Shaping a minibinder against a putative pre-16S rRNA nuclease

The surface this binder covers is a patch of strand, helix and loop, where nonpolar and aromatic side chains lie beside acidic ones. It belongs to the putative pre-16S rRNA nuclease of Methylobacillus flagellatus.

Target sequence: MPEPAASSRGCVLGFDFGEKRIGVAIGEHLLGIAHPLVTIDAEANDKRFAAIAGLIEEWQPEMLVVGLPSYLNGDEHALTQLCRKFARRLEGRFNLPVQLVDERLSSAEASQTLKQSGISGRKQKSVLDQVAAQHILQSYFDGLAS

Starting binder, 93 residues: SIRGVAEIARNVLDVARSRHPELARLAERAYNVAMSMAESGVVTERGVEEAMRILEEAMKVVLSSPDDKIRELKSQVKLMIKKLREIREALRQ

Structure prediction before any mutation:
């Protein structure tokens, strides 16, 4: 049976997972352009997934994207394992397809990303988290064009 | 940011230009209002509310369109309205 033609079902939410904050971006396959959306500032899983449930109810995405950092040498970062767990929880909890975007990072780049998250005021860090999520989602869209 | 709203409006205009003349006109008007504020650096509640009124009308057009590609713009119009609402709230503080 073909899917109903609903415009809200064409959007995609992208996530930049962090242990303290989760950046969220939004876009859609039609335009292939990612935009920052919001930052979830919660460490407790219950609060994180409640906030994500609210976003999913509001935006009705057809699928989700999660960034997956990895070292250039192929070793998995501890954050990488947490990102995989986060993606599995999203899929299991919300029953939506989750696409991982493999972001190859050096150890210095991963440390710089975490340092930027802690460098300035909370509002500036929140914007940086959303921009990181935007980059992840944009990488997903750019990969589709190839 | 108000420049972010203008960018989204431009993307909506680009899709609508060949598919839905009324939506294209609404998106262009929203773009002009948002870009005027972005370029001047002066963001006013009146300007924000004008852009919101235009985009609320755009939402009605999007929701009623039989064209799947136009209906897929719903999230983009909603995003612009959300960002404008946040800007308005910031101006009132």
């Amino acid at each position: 049976m073909p899917e109903p033609a609903a415009s809200s079902r064409g959007c995609v939410l992208g996530f930049d997972f962090g242990e303290k904050r989760i950046g969220v971006a939004i876009g859609e396959h039609l335009l292939g352009i990612a935009h920052p959306l919001v930052t979830i500032d919660a460490e407790a899983n219950d609060k994180r997934f409640a906030a994500i449930a609210g976003l999913i109810e509001e935006w009705q995405p057809e699928m989700l994207v999660v960034g997956l950092p990895s070292y250039l040498n192929g070793d998995e970062h501890a954050l990488t394992q947490l990102c995989r767990k986060f993606a599995r929880r999203l899929e299991g909890r919300f029953n939506l397809p989750v696409q991982l975007v493999d972001e190859r990072l050096s150890s210095a780049e991963a440390s710089q990303t975490l340092k930027q998250s802690g460098i300035s005021g909370r509002k500036q860090k929140s914007v940086l988290d959303q921009v990181a999520a935007q980059h992840i989602l944009q990488s997903y869209f750019d990969g589709l064009a190839s | 940011s108000i420049r972010g709203v203008a960018e989204i409006a431009r993307n909506v205009l680009d899709v609508a230009r060949s598919r839905h003349p009324e939506l294209a006109r609404l998106a262009e008007r929203a773009y002009n209002v948002a870009m005027s504020m972005a370029e001047s650096g002066v963001v006013t509640e009146r300007g924000v509310e004008e852009a919101m009124r235009i985009l609320e009308e755009a939402m009605k057009v999007v929701l009623s369109s039989p064209d799947d590609k136009i209906r897929e713009l719903k999230s983009q119009v909603k995003l612009m309205i959300k960002k404008l609402r946040e800007i308005r709230e910031a101006l009132r503080q």

All structures and changes in binding here are computed, not measured. At the start, the binder's helix 4 supplies most of the contacts, with help from helix 1. Each trial makes substitutions in the best design so far.

Trial 1. Binder His20, in a loop, has no steady target contact, and Glu72, on helix 4, grazes target Glu28 and Leu30. What is the expected outcome of His20Asp + Glu72Gln?

Prediction: Probably improved binding, and both substitutions carry forward. Asp20 makes no steady contact, while Gln72 grazes the same residues plus target Ala6. Removing a negative charge near Glu28 may help, but neither substitution is tested alone.

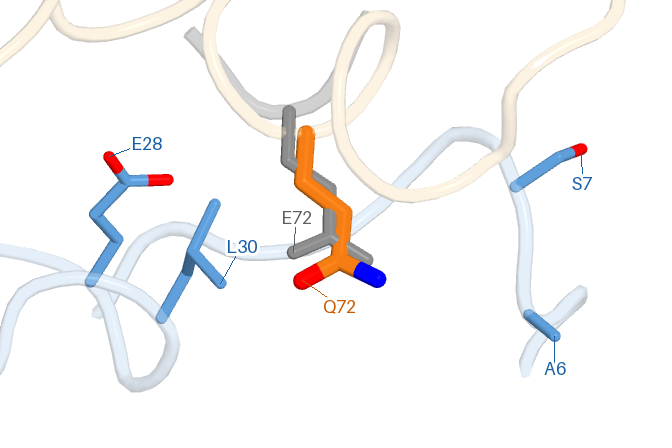
Glu72Gln, with the old side chain gray, the new one orange, and target Ala6, Ser7, Glu28 and Leu30 blue. Each close-up shows one of several predicted models, with close polar atoms joined by dashes; the discussion ignores those that don't recur across predictions.

Trial 2. Binder Asn11, on helix 1, rests on target Leu31. On helix 4, Arg71 brushes target Ser7, and Gln76 lies against target Glu28 and Leu31. Up, down or flat: binding after Asn11Met + Arg71Lys + Gln76Arg?

Prediction: Far down. Met11 adds target Ile33, and Arg76 gains a salt bridge to Glu28 and a hydrogen bond to the Ile33 backbone. Lys71, however, sits near target Arg9, so repulsion may contribute.

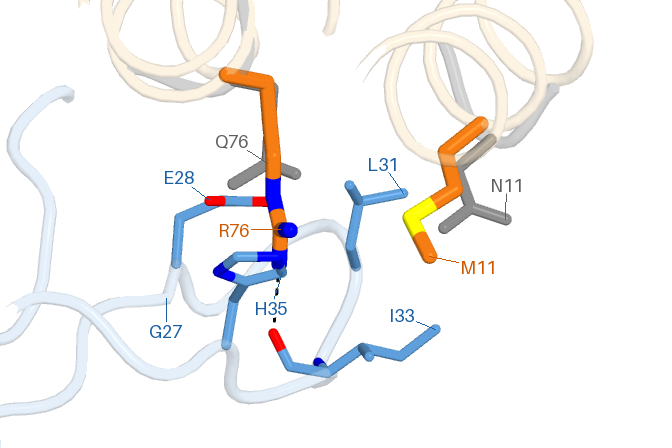
Gln76Arg and Asn11Met with target Glu28, Leu31, Ile33 and His35.

Trial 3. Binder Asp68, on helix 4, just reaches target Ala6. Where does Asp68Leu stand relative to the best design so far?

Prediction: Behind it. Leu68 finds no steady partner, perhaps leaving a greasy side chain exposed to water.

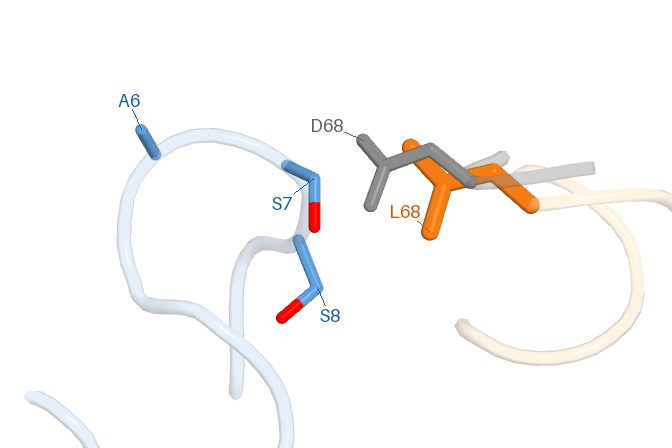
Asp68Leu with target Ala6, Ser7 and Ser8.

Trial 4. Binder Val15, on helix 1, lightly touches target Leu30 and Leu31. Binder Asp68 and Gln72 skim target Ala6, the latter also Glu28 and Leu30. Does Val15Arg + Asp68Tyr + Gln72Tyr weaken the interaction?

Prediction: Yes, greatly. The binder cannot be placed reliably, so no contacts explain which of these larger side chains matters.

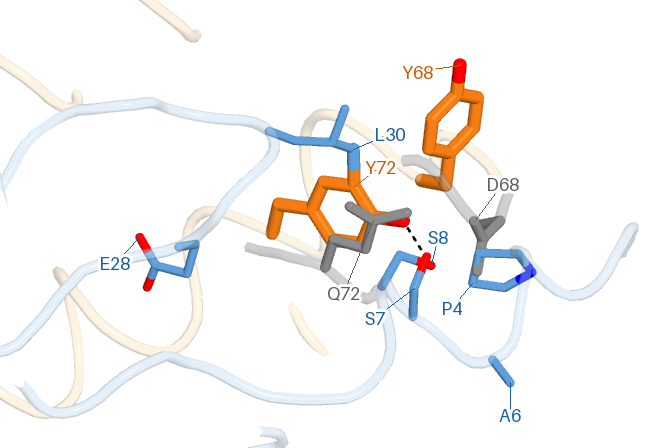
Gln72Tyr and Asp68Tyr with target Ala6, Ser7, Glu28 and Leu30.

Trial 5. Binder Asn11 meets target Leu31, and binder Arg71 grazes target Ser7. Would Asn11Tyr + Arg71Pro lose grip on the target?

Prediction: Yes, its grip would loosen. Tyr11 adds target Ile33 and His35, while Pro71 has no steady contact. Proline lacks a backbone amide hydrogen and may unsettle helix 4, though its effect is not isolated.

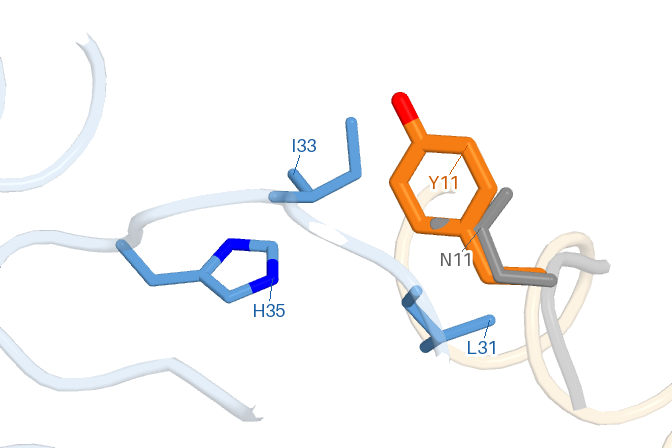
Asn11Tyr with target Leu31, Ile33 and His35.

Trial 6. Binder Leu73, on helix 4, sits against target Leu30. What should we expect of Leu73Lys?

Prediction: Probably much diminished binding. No dependable bound arrangement emerges, so the new contacts are unknown. A charge is plausibly unwelcome beside nonpolar Leu30.

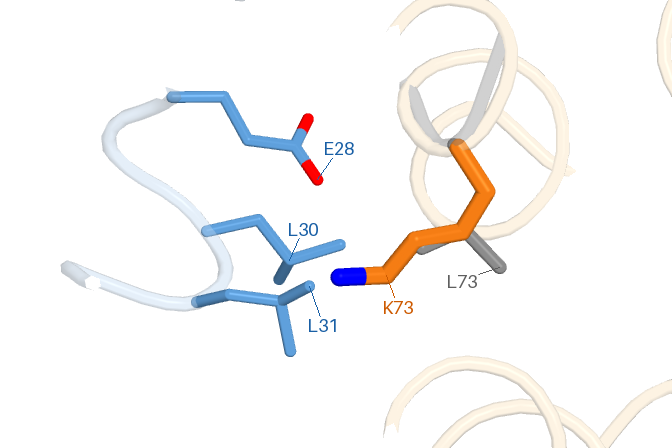
Leu73Lys, laid onto the earlier design's pose, with target Glu28, Leu30 and Leu31.

Trial 7. Binder Gln76 leans on target Glu28 and Leu31. Is binding up, down or flat after Gln76Leu?

Prediction: Up, and Leu76 carries forward. It keeps Glu28, although its packing with Leu31 drops away, as does that of binder Leu73 with target Leu30. The contacts do not explain the gain, but a modest nonpolar side chain may be easier to bury here than an amide.

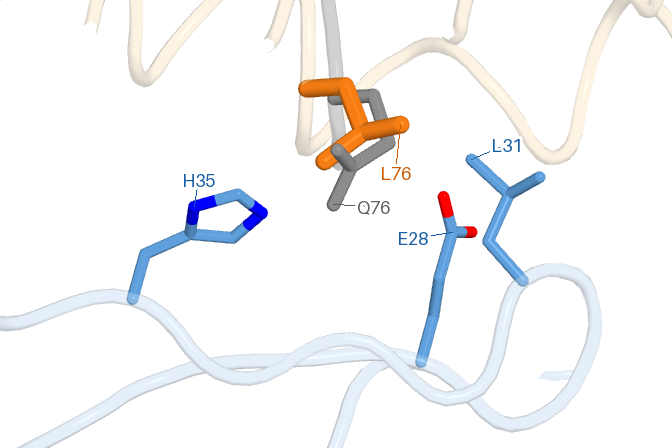
Gln76Leu with target Glu28, Leu31 and His35.

Trial 8. Binder Gly4, on helix 1, and Arg46 and Ala58, on helix 3, have no lasting target contact. Where does Gly4Ser + Arg46Glu + Ala58Gly stand against the best design so far?

Prediction: Ahead, and all three carry forward. None gains a steady contact, but binder Val15 settles onto target Leu30, and binder Ser75 hydrogen-bonds to target Glu28. The effect seems indirect and cannot be assigned to one substitution.

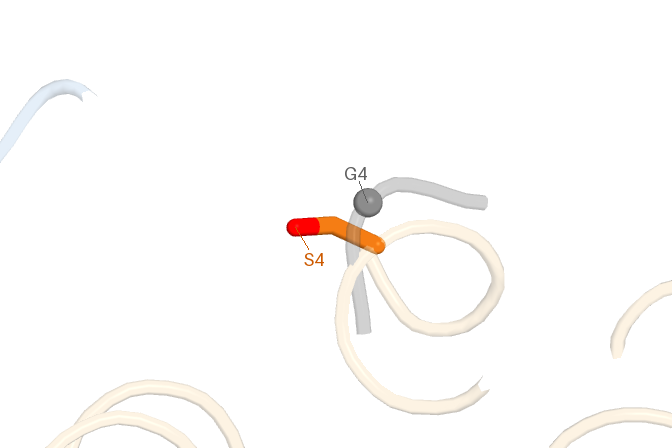
Gly4Ser, with no target residue near enough to draw.

Trial 9. Binder Gln72 now rests against target Arg9. Does Gln72Gly weaken the interaction?

Prediction: Yes, severely. Gly72 only brushes target Glu28, while binder Val15 and Leu76 lose their packing with target Leu30 and Glu28, respectively. Glycine removes the side chain and probably makes the helix less stable.

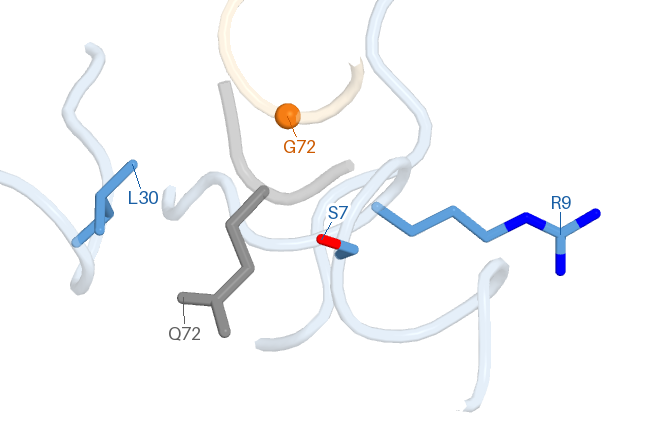
Gln72Gly with target Ser7, Arg9 and Leu30.

Trial 10. Binder Ser64, on helix 3, has no steady contact. On helix 4, Gln72 meets target Arg9, and Leu79 nestles among target Ile26, His35 and Trp59. Would Ser64Gly + Gln72Arg + Leu79Val lose grip?

Prediction: Yes, a great deal. Gly64 stays out of contact, Arg72 hydrogen-bonds to the target backbone at Ser7 and Arg9, and Val79 loses His35. The shorter valine may underfill its site, though any of the three could contribute.

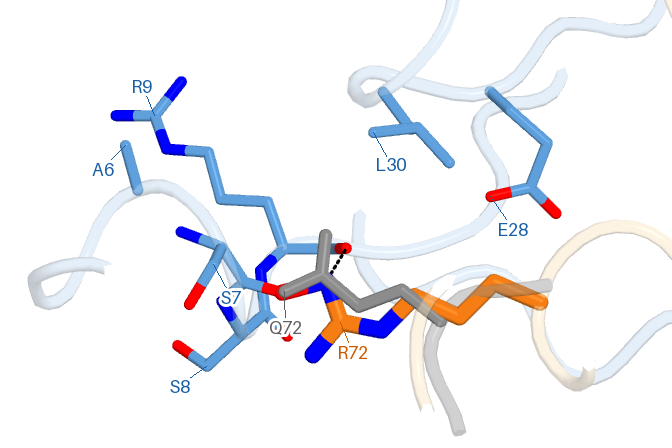
Gln72Arg with target Ser7, Ser8 and Arg9.

Trial 11. On binder helix 4, Gln72 touches target Arg9, Ser75 fits against target Cys11 and Trp59 while hydrogen-bonding to Glu28, and Lys83 grazes target Pro36. What is the expected outcome of Gln72Trp + Ser75Tyr + Lys83Arg?

Prediction: Probably far weaker binding. Trp72 spreads over target Ser8, Arg9, Gly10 and Leu30, and Arg83 hydrogen-bonds to the Pro36 backbone, but Tyr75 loses Trp59 and Glu28. The bulky rings may disturb how the helix sits.

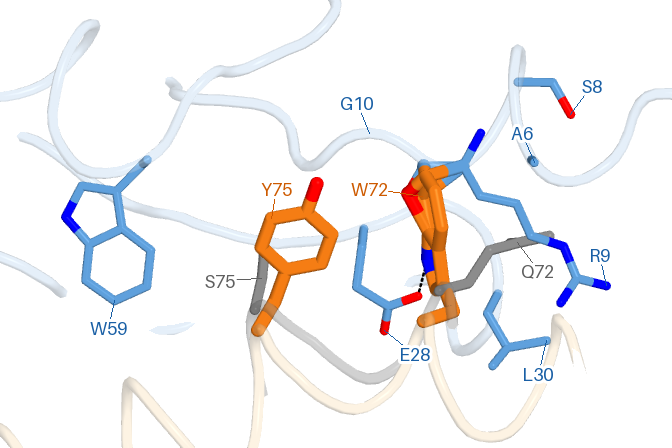
Gln72Trp and Ser75Tyr with target Arg9, Gly10, Glu28, Leu30 and Trp59.

Trial 12. Binder Ser75 contacts target Cys11, Glu28 and Trp59, and binder Lys83 skims target Pro36. Up, down or flat after Ser75Gln + Lys83Met?

Prediction: Sharply down. Gln75 trades the Glu28 hydrogen bond for one to the Trp59 backbone, and Met83 has no steady contact. Binder Gln72 also loses target Arg9, perhaps because the longer side chain at 75 nudges it away.

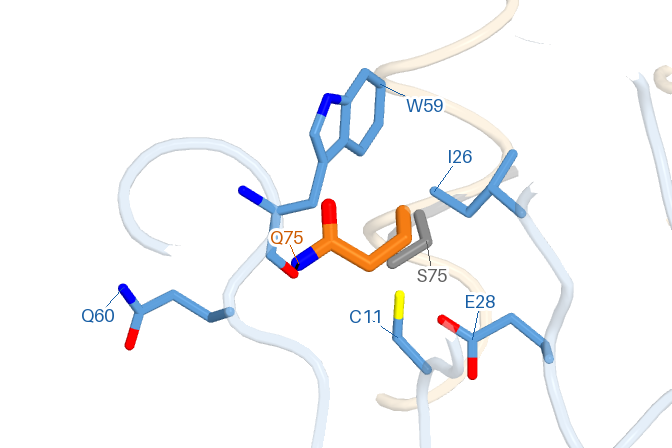
Ser75Gln with target Cys11, Glu28 and Trp59.

Trial 13. Binder Asn11 now only brushes target Leu31 and Ile33. Binder Asp68 grazes target Arg9, on which binder Gln72 rests. Where does Asn11Leu + Asp68Glu + Gln72His stand?

Prediction: Far behind the best design so far. Leu11 lies on Ile33, Glu68 grazes target Ala6, and His72 keeps Arg9 while hydrogen-bonding to the backbone of target Ser8. These contacts leave the loss unexplained.

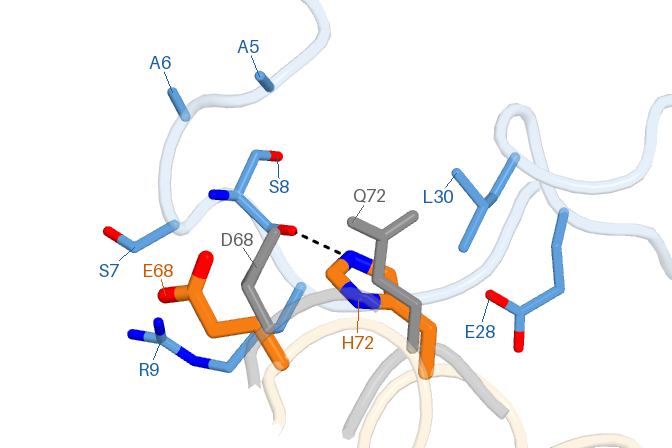
Gln72His and Asp68Glu with target Ala6, Ser8 and Arg9.

Trial 14. Binder Ser75 meets target Cys11, Glu28 and Trp59. A turn along, Lys78 lies across target Glu58 and Trp59, hydrogen-bonding to the Glu58 backbone. Does Ser75Ile + Lys78Tyr weaken the interaction?

Prediction: Yes, greatly. Ile75 adds target Ile26 but loses the hydrogen bond to Glu28, and Tyr78 bonds to the Glu58 side chain. The binder shifts, suggesting that the added bulk does not fit the earlier arrangement.

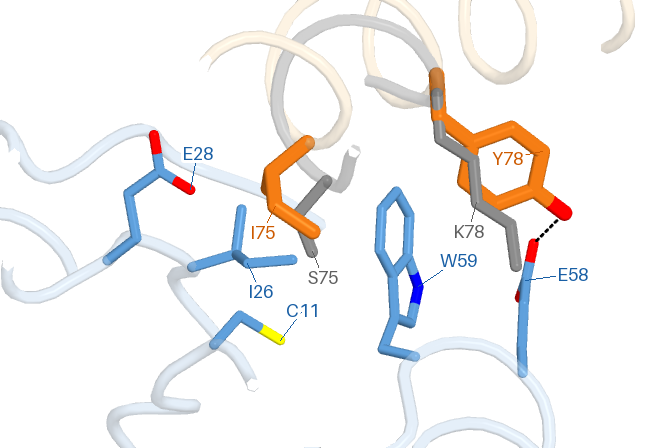
Ser75Ile and Lys78Tyr with target Cys11, Ile26, Glu28, Glu58 and Trp59.

Trial 15. Binder Leu76 currently touches target Glu28 and Leu31. Would Leu76Phe lose grip?

Prediction: Yes, its grip would loosen drastically. Phe76 adds target Gly27 and His35, but binder Val15 leaves target Leu30, and binder Gln72 swaps target Arg9 for Leu30. The ring seems too large to fit without rearranging its neighbors.

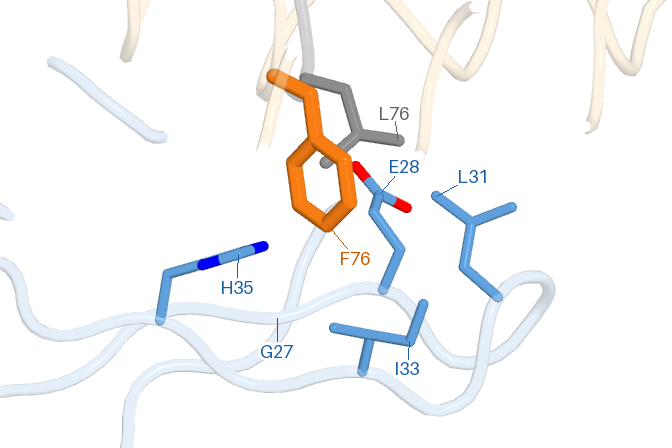
Leu76Phe with target Gly27, Glu28, Leu31 and His35.

Trial 16. Binder Ser75 tucks against target Cys11 and Trp59 and hydrogen-bonds to Glu28. What is expected of Ser75Arg?

Prediction: Probably greatly diminished binding. Arg75 forms salt bridges with target Glu28 and Glu62, yet binder Gln72 and Lys82 lose target Arg9 and Leu37, respectively. Complementary charge apparently cannot make up for excess size.

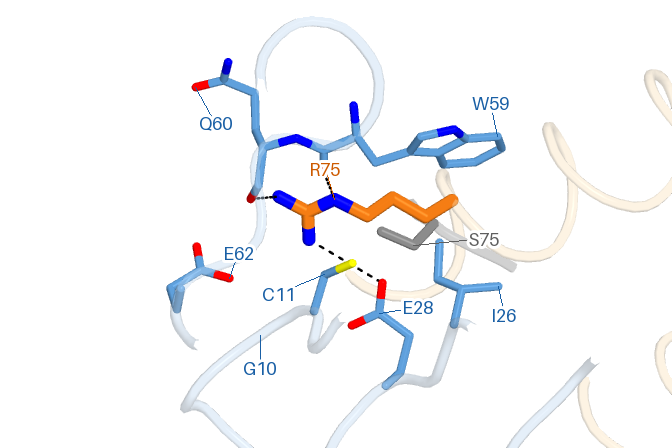
Ser75Arg with target Cys11, Glu28, Trp59 and Glu62.

Trial 17. Take binder Ser75 again, beside target Cys11, Glu28 and Trp59. Up, down or flat after Ser75His?

Prediction: Down. His75 touches target Gly10 and Cys11 but gives up Trp59 and Glu28, consistent with a site suited to a small side chain.

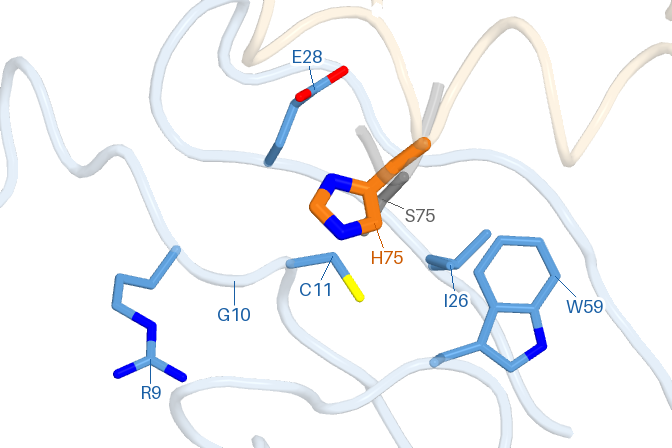
Ser75His with target Gly10, Cys11, Glu28 and Trp59.

Trial 18. Binder Gln72 lies against target Arg9. Where does Gln72Asp stand relative to the best design so far?

Prediction: About level, and Gln72 stays. Asp72 hydrogen-bonds to the Arg9 backbone and touches target Leu30, while binder Ser75 loses its bond to target Glu28. The gains and losses may cancel.

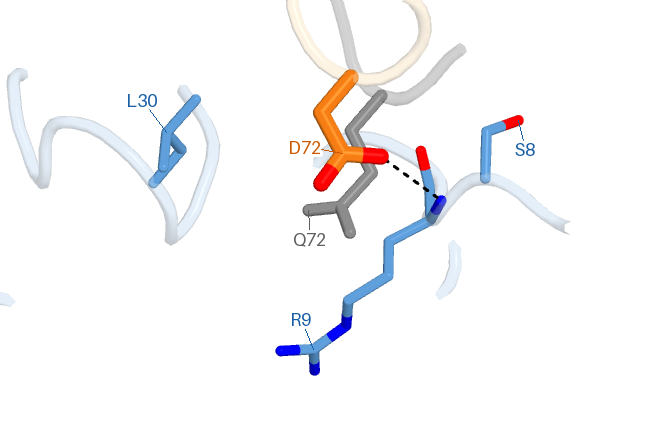
Gln72Asp with target Ser8, Arg9 and Leu30.

The best design overall comes from trial 8 and is predicted to bind far better than the start. It carries Gly4Ser + His20Asp + Arg46Glu + Ala58Gly + Glu72Gln + Gln76Leu.

Final sequence: SIRSVAEIARNVLDVARSRDPELARLAERAYNVAMSMAESGVVTEEGVEEAMRILEEGMKVVLSSPDDKIRQLKSLVKLMIKKLREIREALRQ

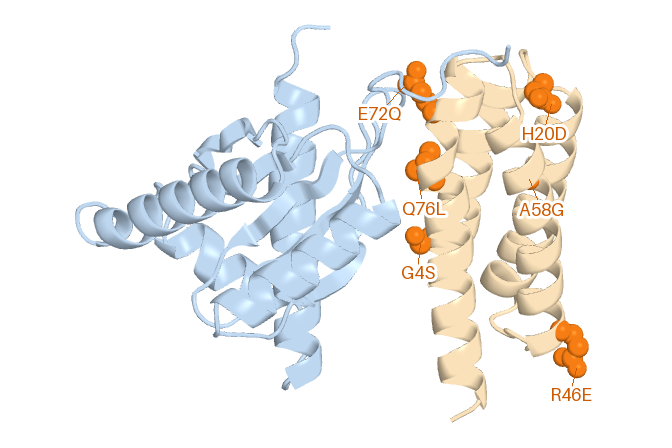
The final complex, with the target pale blue, the binder pale orange and side chains that differ from the start as orange spheres.

What, then, does this target want? The predictions favor an interface carried by binder helix 4: a small serine at 75 against target Cys11 and Trp59, leucine at 76 beside target Glu28 and Leu31, and nonpolar Leu73 on target Leu30. At binder position 72, near target Arg9, glutamine and aspartate serve about equally.

The favored design also keeps binder Leu79 among target Ile26, His35 and Trp59, and the long chains of binder Lys78 and Lys82 along Trp59. From helix 1, nonpolar Ile8 covers target His35, and Val15 covers target Leu30 and Leu31. None of these binder positions is varied alone, so their needs are less certain.

The predictions disfavor larger side chains at 75, phenylalanine at 76, lysine at 73, glycine at 72 and leucine at 68. On this surface, they favor side chains that fit over bigger ones that merely add contacts.